# Mutations in a minibinder directed at ArgJ

The target was the arginine biosynthesis bifunctional protein ArgJ from the FCB group, possibly a single domain of it: MEYACRQMAQAIARDAEGSSKLITIAVRGAATEAEARQVGIAVANSSLVKTAAFGNDPNWGRILCAMGYAGVDFDPERARVSLCGTDIYGNGAGLDFDGDKLSAAMQAEKMAIDIDLAMGAATAEIFTCDLTYEYVRLNAEYTT

The starting design was a 63-residue minibinder: SSKVFDKYSEKLREFYRRVFLREAESVYEKGGFLTREDLEAAKRMPVGEIPDYLERKLEESLQ

This is the structural model for those sequences.
Amino acid sequence: MEYACRQMAQAIARDAEGSSKLITIAVRGAATEAEARQVGIAVANSSLVKTAAFGNDPNWGRILCAMGYAGVDFDPERARVSLCGTDIYGNGAGLDFDGDKLSAAMQAEKMAIDIDLAMGAATAEIFTCDLTYEYVRLNAEYTT
Amino acid sequence: SSKVFDKYSEKLREFYRRVFLREAESVYEKGGFLTREDLEAAKRMPVGEIPDYLERKLEESLQ
Repeated sequence: MEYACRQMAQAIARDAEGSSKLITIAVRGAATEAEARQVGIAVANSSLVKTAAFGNDPNWGRILCAMGYAGVDFDPERARVSLCGTDIYGNGAGLDFDGDKLSAAMQAEKMAIDIDLAMGAATAEIFTCDLTYEYVRLNAEYTT
Repeated sequence: SSKVFDKYSEKLREFYRRVFLREAESVYEKGGFLTREDLEAAKRMPVGEIPDYLERKLEESLQ
């Protein structure tokens, strides 16, 4: 059985001021699917990341902070992070991007975090909201 | 858990320490959820404790 994060986010927004966002976290380049999932879940569970998303703050530092909980020992010089299609971290440091333009793009109902661990070929995708509810779309691939 | 940081390579632990403290300094400088004392406490912590500390300070600020 699969729930859409949007349906739960809409119910919560009726009880609180402010917008909610669907946050998609795509992890690629992992050595295993379990590690890709661990990284995605760690980012999805971070209050620092969720509050940055709520505030339209393109905070690559908080994303990297959250990745630290996953227990995946990646090379920070090779990892890359993109937010809403813009590269924000690479080559071991924050990249130069137009913060105001990216913040405006983050105001959309959906936002995407893309992480490349540069360790292998495994991937995972995790869905969450900026209001603390989580869904993993992959849990419902069973048809019966 | 914060203990996962003890198992990382020294390169990755030092990277994370820089990232965590850079974030803490940014929050403080922007008048966010950290006081000067909070920032100085974070600087003295083992790397694995810093992110939990920041999360706790954020949560306290939302109450």

The site comprised a helical surface, including target S47, L48 and W60 to A70, and the following loop, G71 to P76. The binder's Y8 lay against the start of that loop. Its second helix ran from target D75 to R62, presenting L12, F15 and Y16, while its fourth helix met target S47, L48 and Y69.

None of these binders was made or assayed, and all structures and binding effects are predictions. A script chose the mutations, applying each set to the best design so far, against which the candidate was then judged.

## F20P and P51L

With F20P and P51L, predicted affinity fell steeply. F20, in the second helix, had rested on target C65, and P51, in the fourth, on target Y69. The candidate could not be placed reliably on the target. Proline lacks a backbone amide hydrogen and may have disrupted the second helix, although crowding by leucine was also possible.

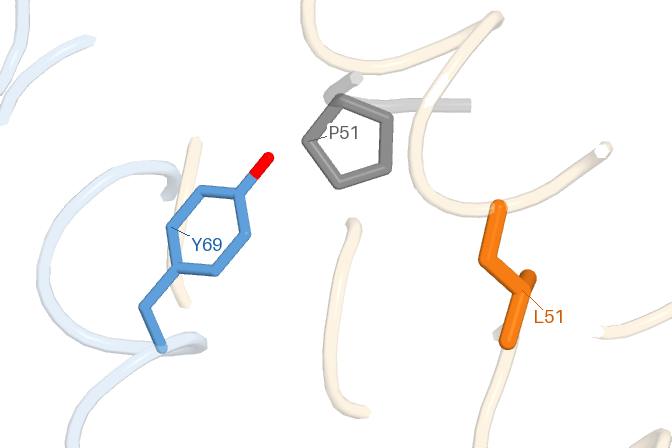
P51L beside target Y69, overlaid on the earlier pose, with the old side chain gray, the new one orange and target residues blue. Here and below, any dashes link polar atoms that lie close in one sampled model; the description keeps to bonds found in a majority of the models.

## D52N and L58N

D52N and L58N left predicted affinity about level. In the fourth helix, N52 kept its backbone hydrogen bond to target Y69 but lost the side-chain bond. N58 exchanged leucine's packing on target S47 and T51 for hydrogen bonds, and binder L62 reached target T51. Gains and losses may have balanced, and neither mutation was kept.

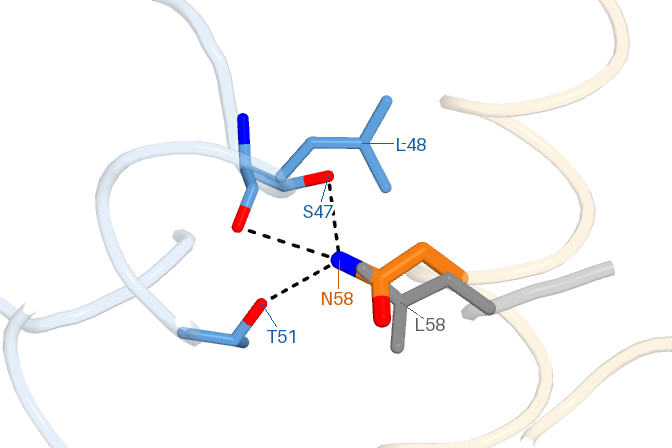
L58N with target S47, L48 and T51.

## K11S and L54F

Predicted affinity decreased with K11S and L54F. Serine, short and uncharged, lost the salt bridge from the second helix to target D75. In the fourth helix, F54 only grazed target L48, as leucine had. The missing charge pair was a plausible cause, but was not isolated.

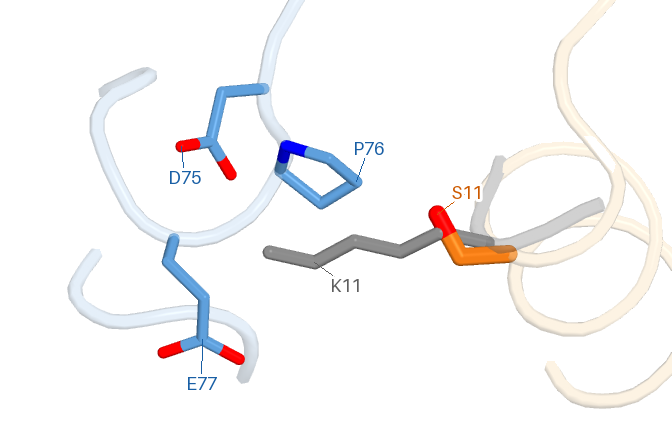
K11S near target D75, P76 and E77.

## E14A

E14A made no appreciable difference to predicted affinity. Neither side chain at this second-helix position engaged the target consistently, and E14 was retained.

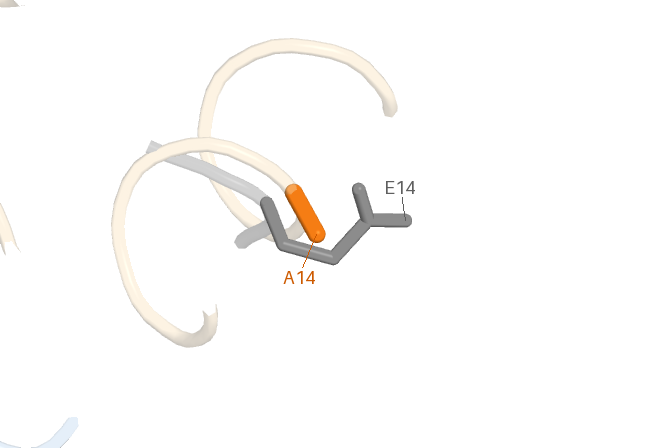
E14A, with no target residue near enough to draw.

## Y16F

Predicted affinity held steady with Y16F. Removing the hydroxyl cost a hydrogen bond to the backbone of target G68, but the ring still lay on target G68 and F74 and now met M67. The hydroxyl thus appeared dispensable. The starting design remained the best so far.

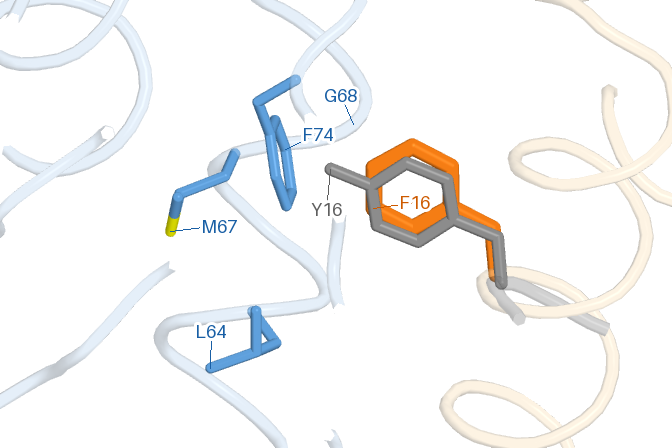
Y16F among target L64, M67, G68 and F74.

## E55D

E55D had little effect on predicted affinity. From the fourth helix, glutamate had formed hydrogen bonds to target S46 and the S47 backbone, which the shorter aspartate lost. Binder Y16 gained a bond to the target L64 backbone. Either this compensated or the original bonds contributed little; the mutation was not adopted.

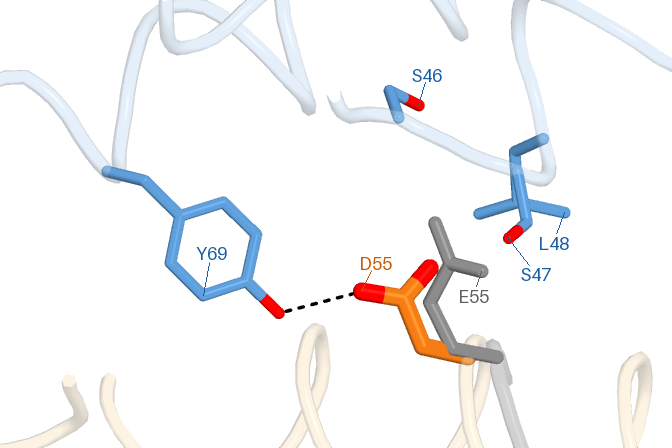
E55D with target S46, S47, L48 and Y69.

## F15S and Y16N

F15S with Y16N produced a large decrease in predicted affinity. F15 had covered target L64, P76 and Y89, and Y16 the adjoining G68 and F74. No credible binding mode remained, probably because small polar side chains could not bury this hydrophobic patch.

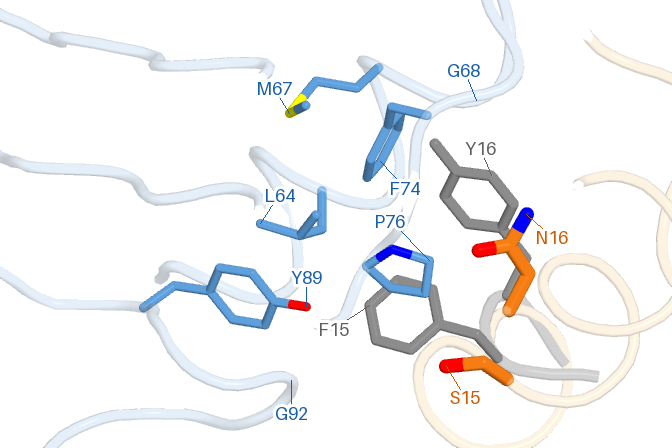
F15S and Y16N overlaid on the earlier pose, near target L64, M67, G68, F74, P76 and Y89.

## V27I

With V27I, predicted affinity was essentially unchanged. Both side chains merely brushed target R62 from the second helix, so the added carbon found nothing new to cover. Valine stayed.

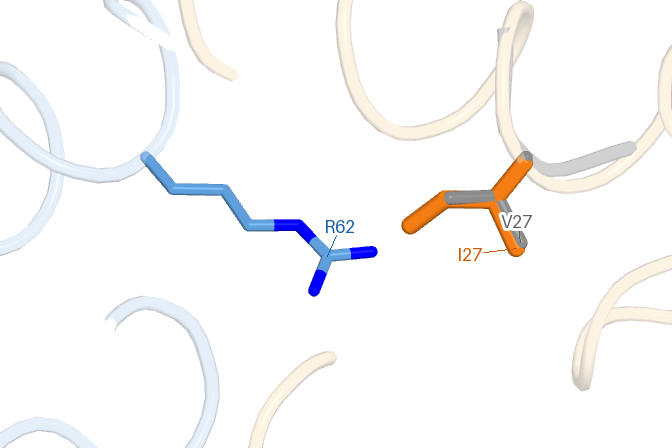
V27I beside target R62.

## K11R and Y16F

Predicted affinity rose with K11R and Y16F, and this candidate became the best design so far. R11 preserved the salt bridge to target D75, while F16 again lay on target M67, G68 and F74. Because Y16F alone had been neutral, the gain probably came from arginine or from the combination. Arginine's broad guanidinium group may have paired more favorably with the carboxylate.

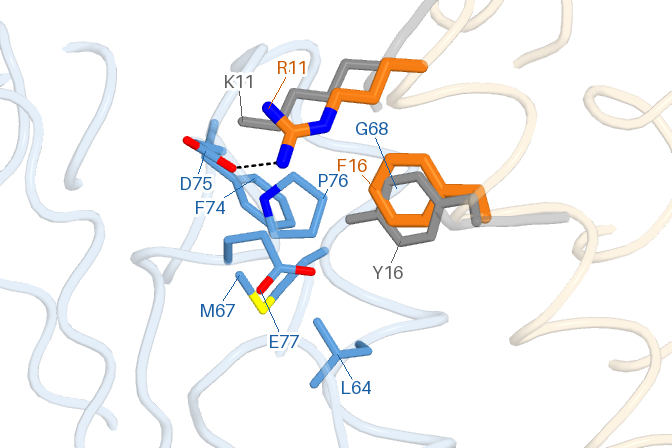
K11R and Y16F with target M67, G68, F74, D75 and their neighbors.

## F16L

F16L lowered predicted affinity. Leucine kept contact with target G68 but lost M67 and F74. Hydrophobicity alone seemed insufficient here: an aromatic ring could span the patch, whereas the smaller, branched side chain did not.

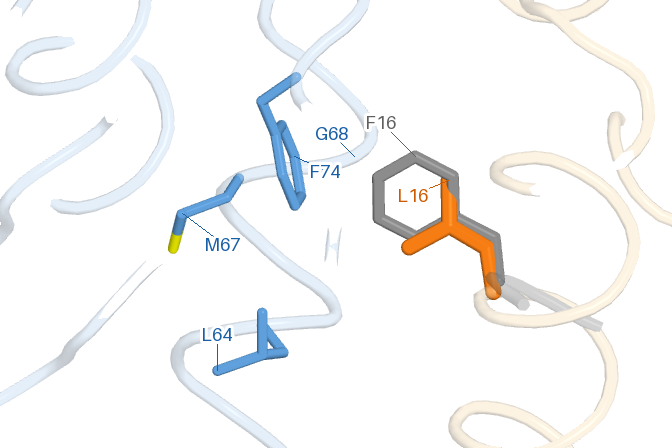
F16L among target L64, M67, G68 and F74.

## S9H and F15Y

S9H and F15Y together caused a sharp fall in predicted affinity. S9, in the loop before the second helix, had been hydrogen-bonded to target D73, and F15 had nestled among target L64, F74, P76 and Y89. The candidate had no dependable pose, so the contacts could not show whether the bulkier histidine or the added hydroxyl was responsible.

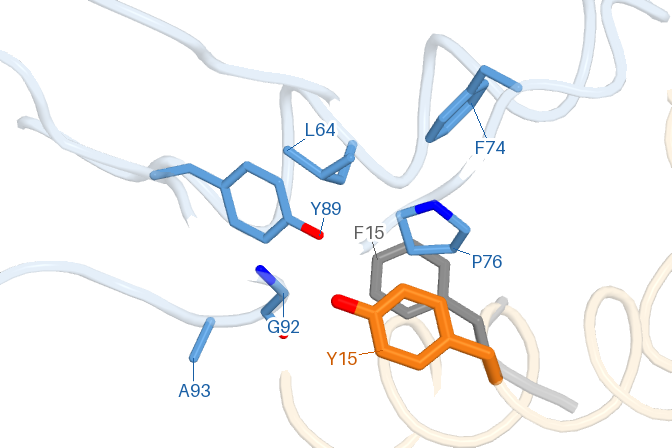
F15Y overlaid on the earlier pose, near target L64, F74, P76 and Y89.

## F5L and F16E

Predicted affinity decreased greatly with F5L and F16E. F5, in the first helix, had lain on target G68, as had F16, and the new binding mode was uncertain. Placing a carboxylate against target M67 and F74 was likely costly, though the loss of the F5 ring may also have mattered.

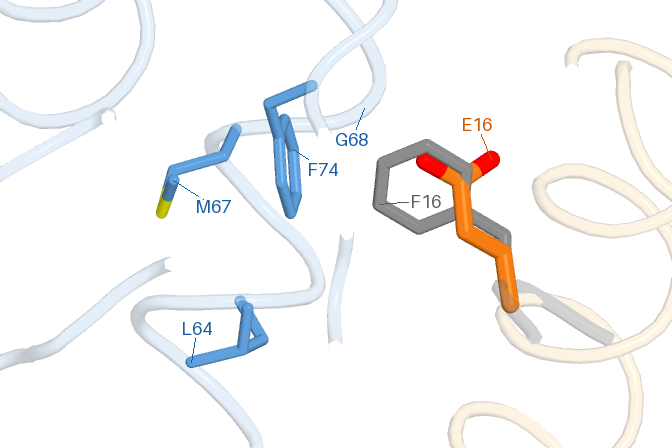
F16E overlaid on the earlier pose, among target L64, M67, G68 and F74.

## F15Y and R22Q

For F15Y with R22Q, predicted affinity fell by a wide margin. Y15 gained a hydrogen bond to target Y89 but lost F74, and Q22, further along the helix, no longer rested on target W60. Binder S9 also lost its bonds to target D73. Both candidates carrying Y15 had fared badly, suggesting that the hydroxyl fitted poorly, although it was never tried alone.

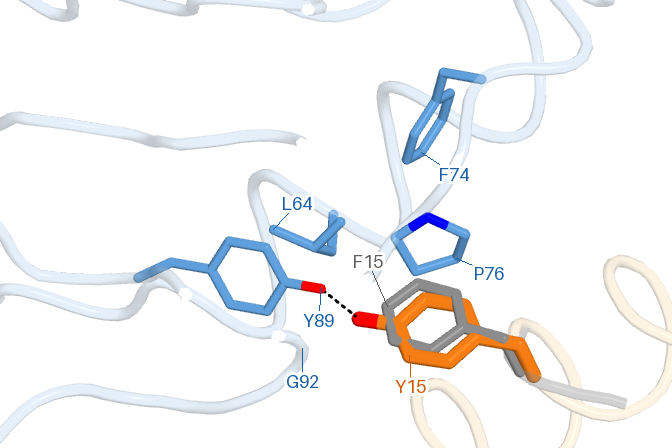
F15Y with target L64, F74, P76, Y89 and G92.

## F20W

F20W decreased predicted affinity. Tryptophan kept contact with target C65 and reached target L48, but binder F16 lost target M67 and binder E55 lost its bond to target S46. The larger ring may have disturbed the seating of its neighbors.

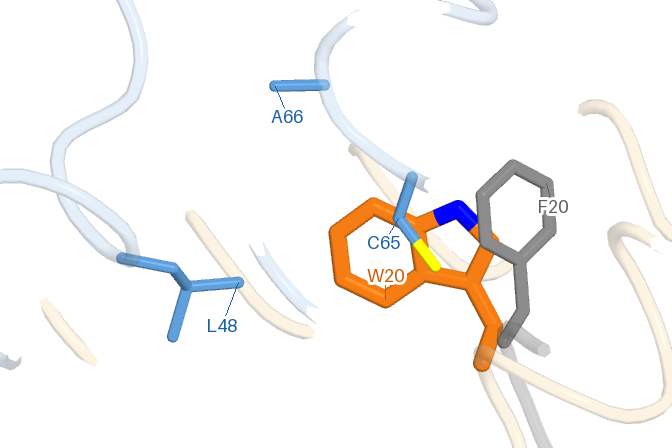
F20W with target L48, C65 and A66.

## R11I and E23D

Predicted affinity fell with R11I and E23D. Isoleucine gave up the salt bridge to target D75, and nearby binder S9 lost its bonds to target D73. In the second helix, D23 preserved the hydrogen bond to target N59 and the salt bridge to target R62, but no longer reached C65. As with K11S, losing the positive charge was a likely, unconfirmed cause.

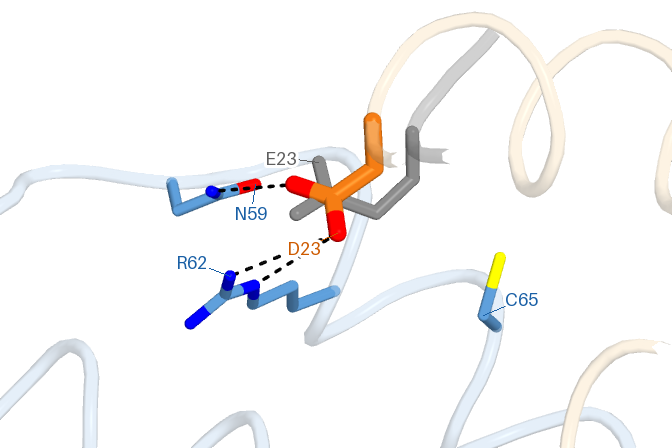
E23D with target N59, R62 and C65.

## R36E

R36E left predicted affinity much as it was. This third-helix position had no persistent target contact with either charge, and the loss of a bond between binder S9 and target D73 had no evident cost. The mutation was not carried forward.

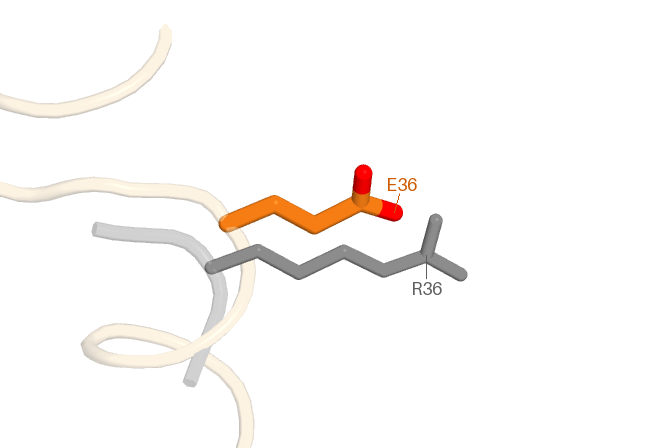
R36E, with no target residue within drawing range.

## F20A

F20A increased predicted affinity and joined the best design so far. Alanine scarcely reached target C65, yet binder F5 gained contact with target Y69, binder Y8 bonded to the target V72 backbone, and binder E55 settled on target S46. Other contacts lapsed, including that of binder F16 with target M67. Together with F20W, this suggested that a small, helix-favoring residue let the binder seat more comfortably.

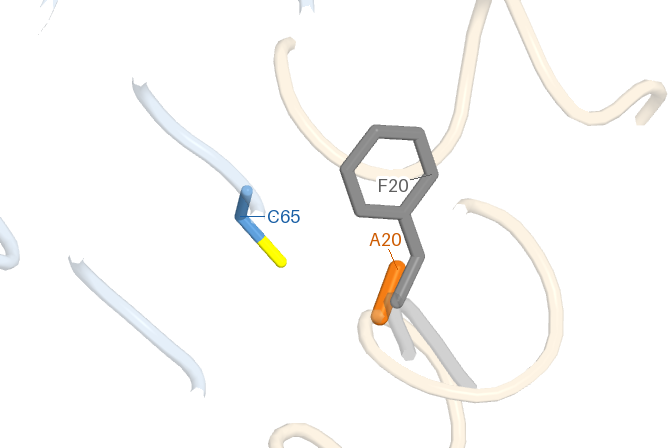
F20A beside target C65.

## Y8D and L62S

Y8D and L62S brought a large fall in predicted affinity. Y8 had lain along target G68 and G71 to D73, hydrogen-bonding to the backbone of G68, G71 and V72. Aspartate held none of these contacts and may have been repelled by target D73. At the end of the fourth helix, S62 lost a backbone bond to target N139. The binder shifted, and its F5 and S9 also lost their contacts. Removal of the tyrosine was the likelier cause, though it was not isolated.

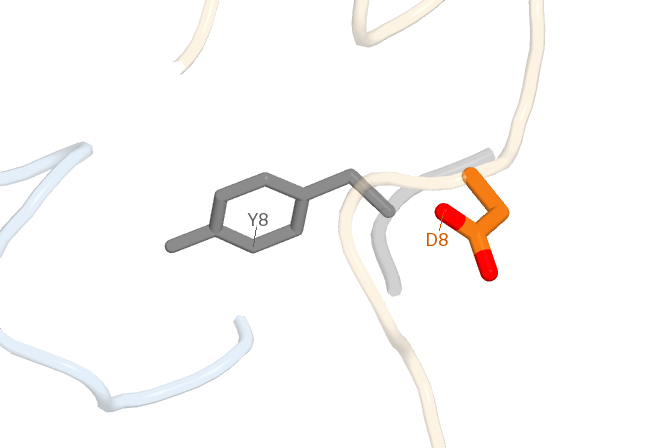
Y8D, with the old binder overlaid on the new pose and no target residue near enough to draw.

## F33Y and P51A

With F33Y and P51A, predicted affinity rose, and both mutations were kept. In a binder loop, Y33 only skimmed target L48, on which phenylalanine had rested. A51 retained target Y69 and added C65. Binder G48 gained a backbone hydrogen bond to target Y69, and binder L54 met target L48, although binder E55 lost some hydrogen bonds. Replacing proline may have let the fourth helix settle closer, but the two mutations were not separated.

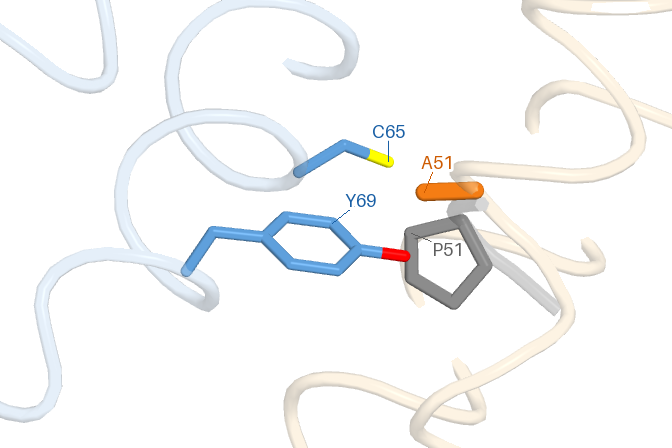
P51A with target C65 and Y69.

## The resulting design and the requirements of the site

The best design overall carried K11R, Y16F, F20A, F33Y and P51A. Its interface was modelled with confidence, and its predicted affinity was far above that of the starting design.

Its sequence was: SSKVFDKYSERLREFFRRVALREAESVYEKGGYLTREDLEAAKRMPVGEIADYLERKLEESLQ

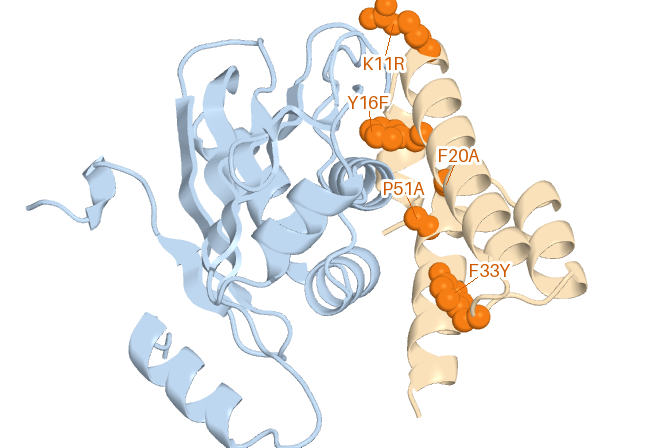
The final complex, with the target pale blue, the binder pale orange and the side chains that differ from the start as orange spheres.

The predictions favored an aromatic core: binder Y8 along the target G68 to D73 backbone, F15 against target L64, P76 and Y89, and phenylalanine or tyrosine at binder position 16 over target G68 and F74. Beside this core, they favored a positive residue at binder position 11, probably arginine, facing target D75. The best design also retained R22 on target W60 and E23 paired with target R62.

Near target C65 and Y69, the predictions favored alanine at binder position 20 and, less certainly, at 51. Binder positions 14, 27, 36, 52, 55 and 58 tolerated the substitutions tried. They disfavored leucine at 16 and tryptophan at 20. On the evidence of paired mutations, the other choices to avoid were small polar or acidic replacements for the core rings, tyrosine at 15, an uncharged residue at 11 and proline at 20.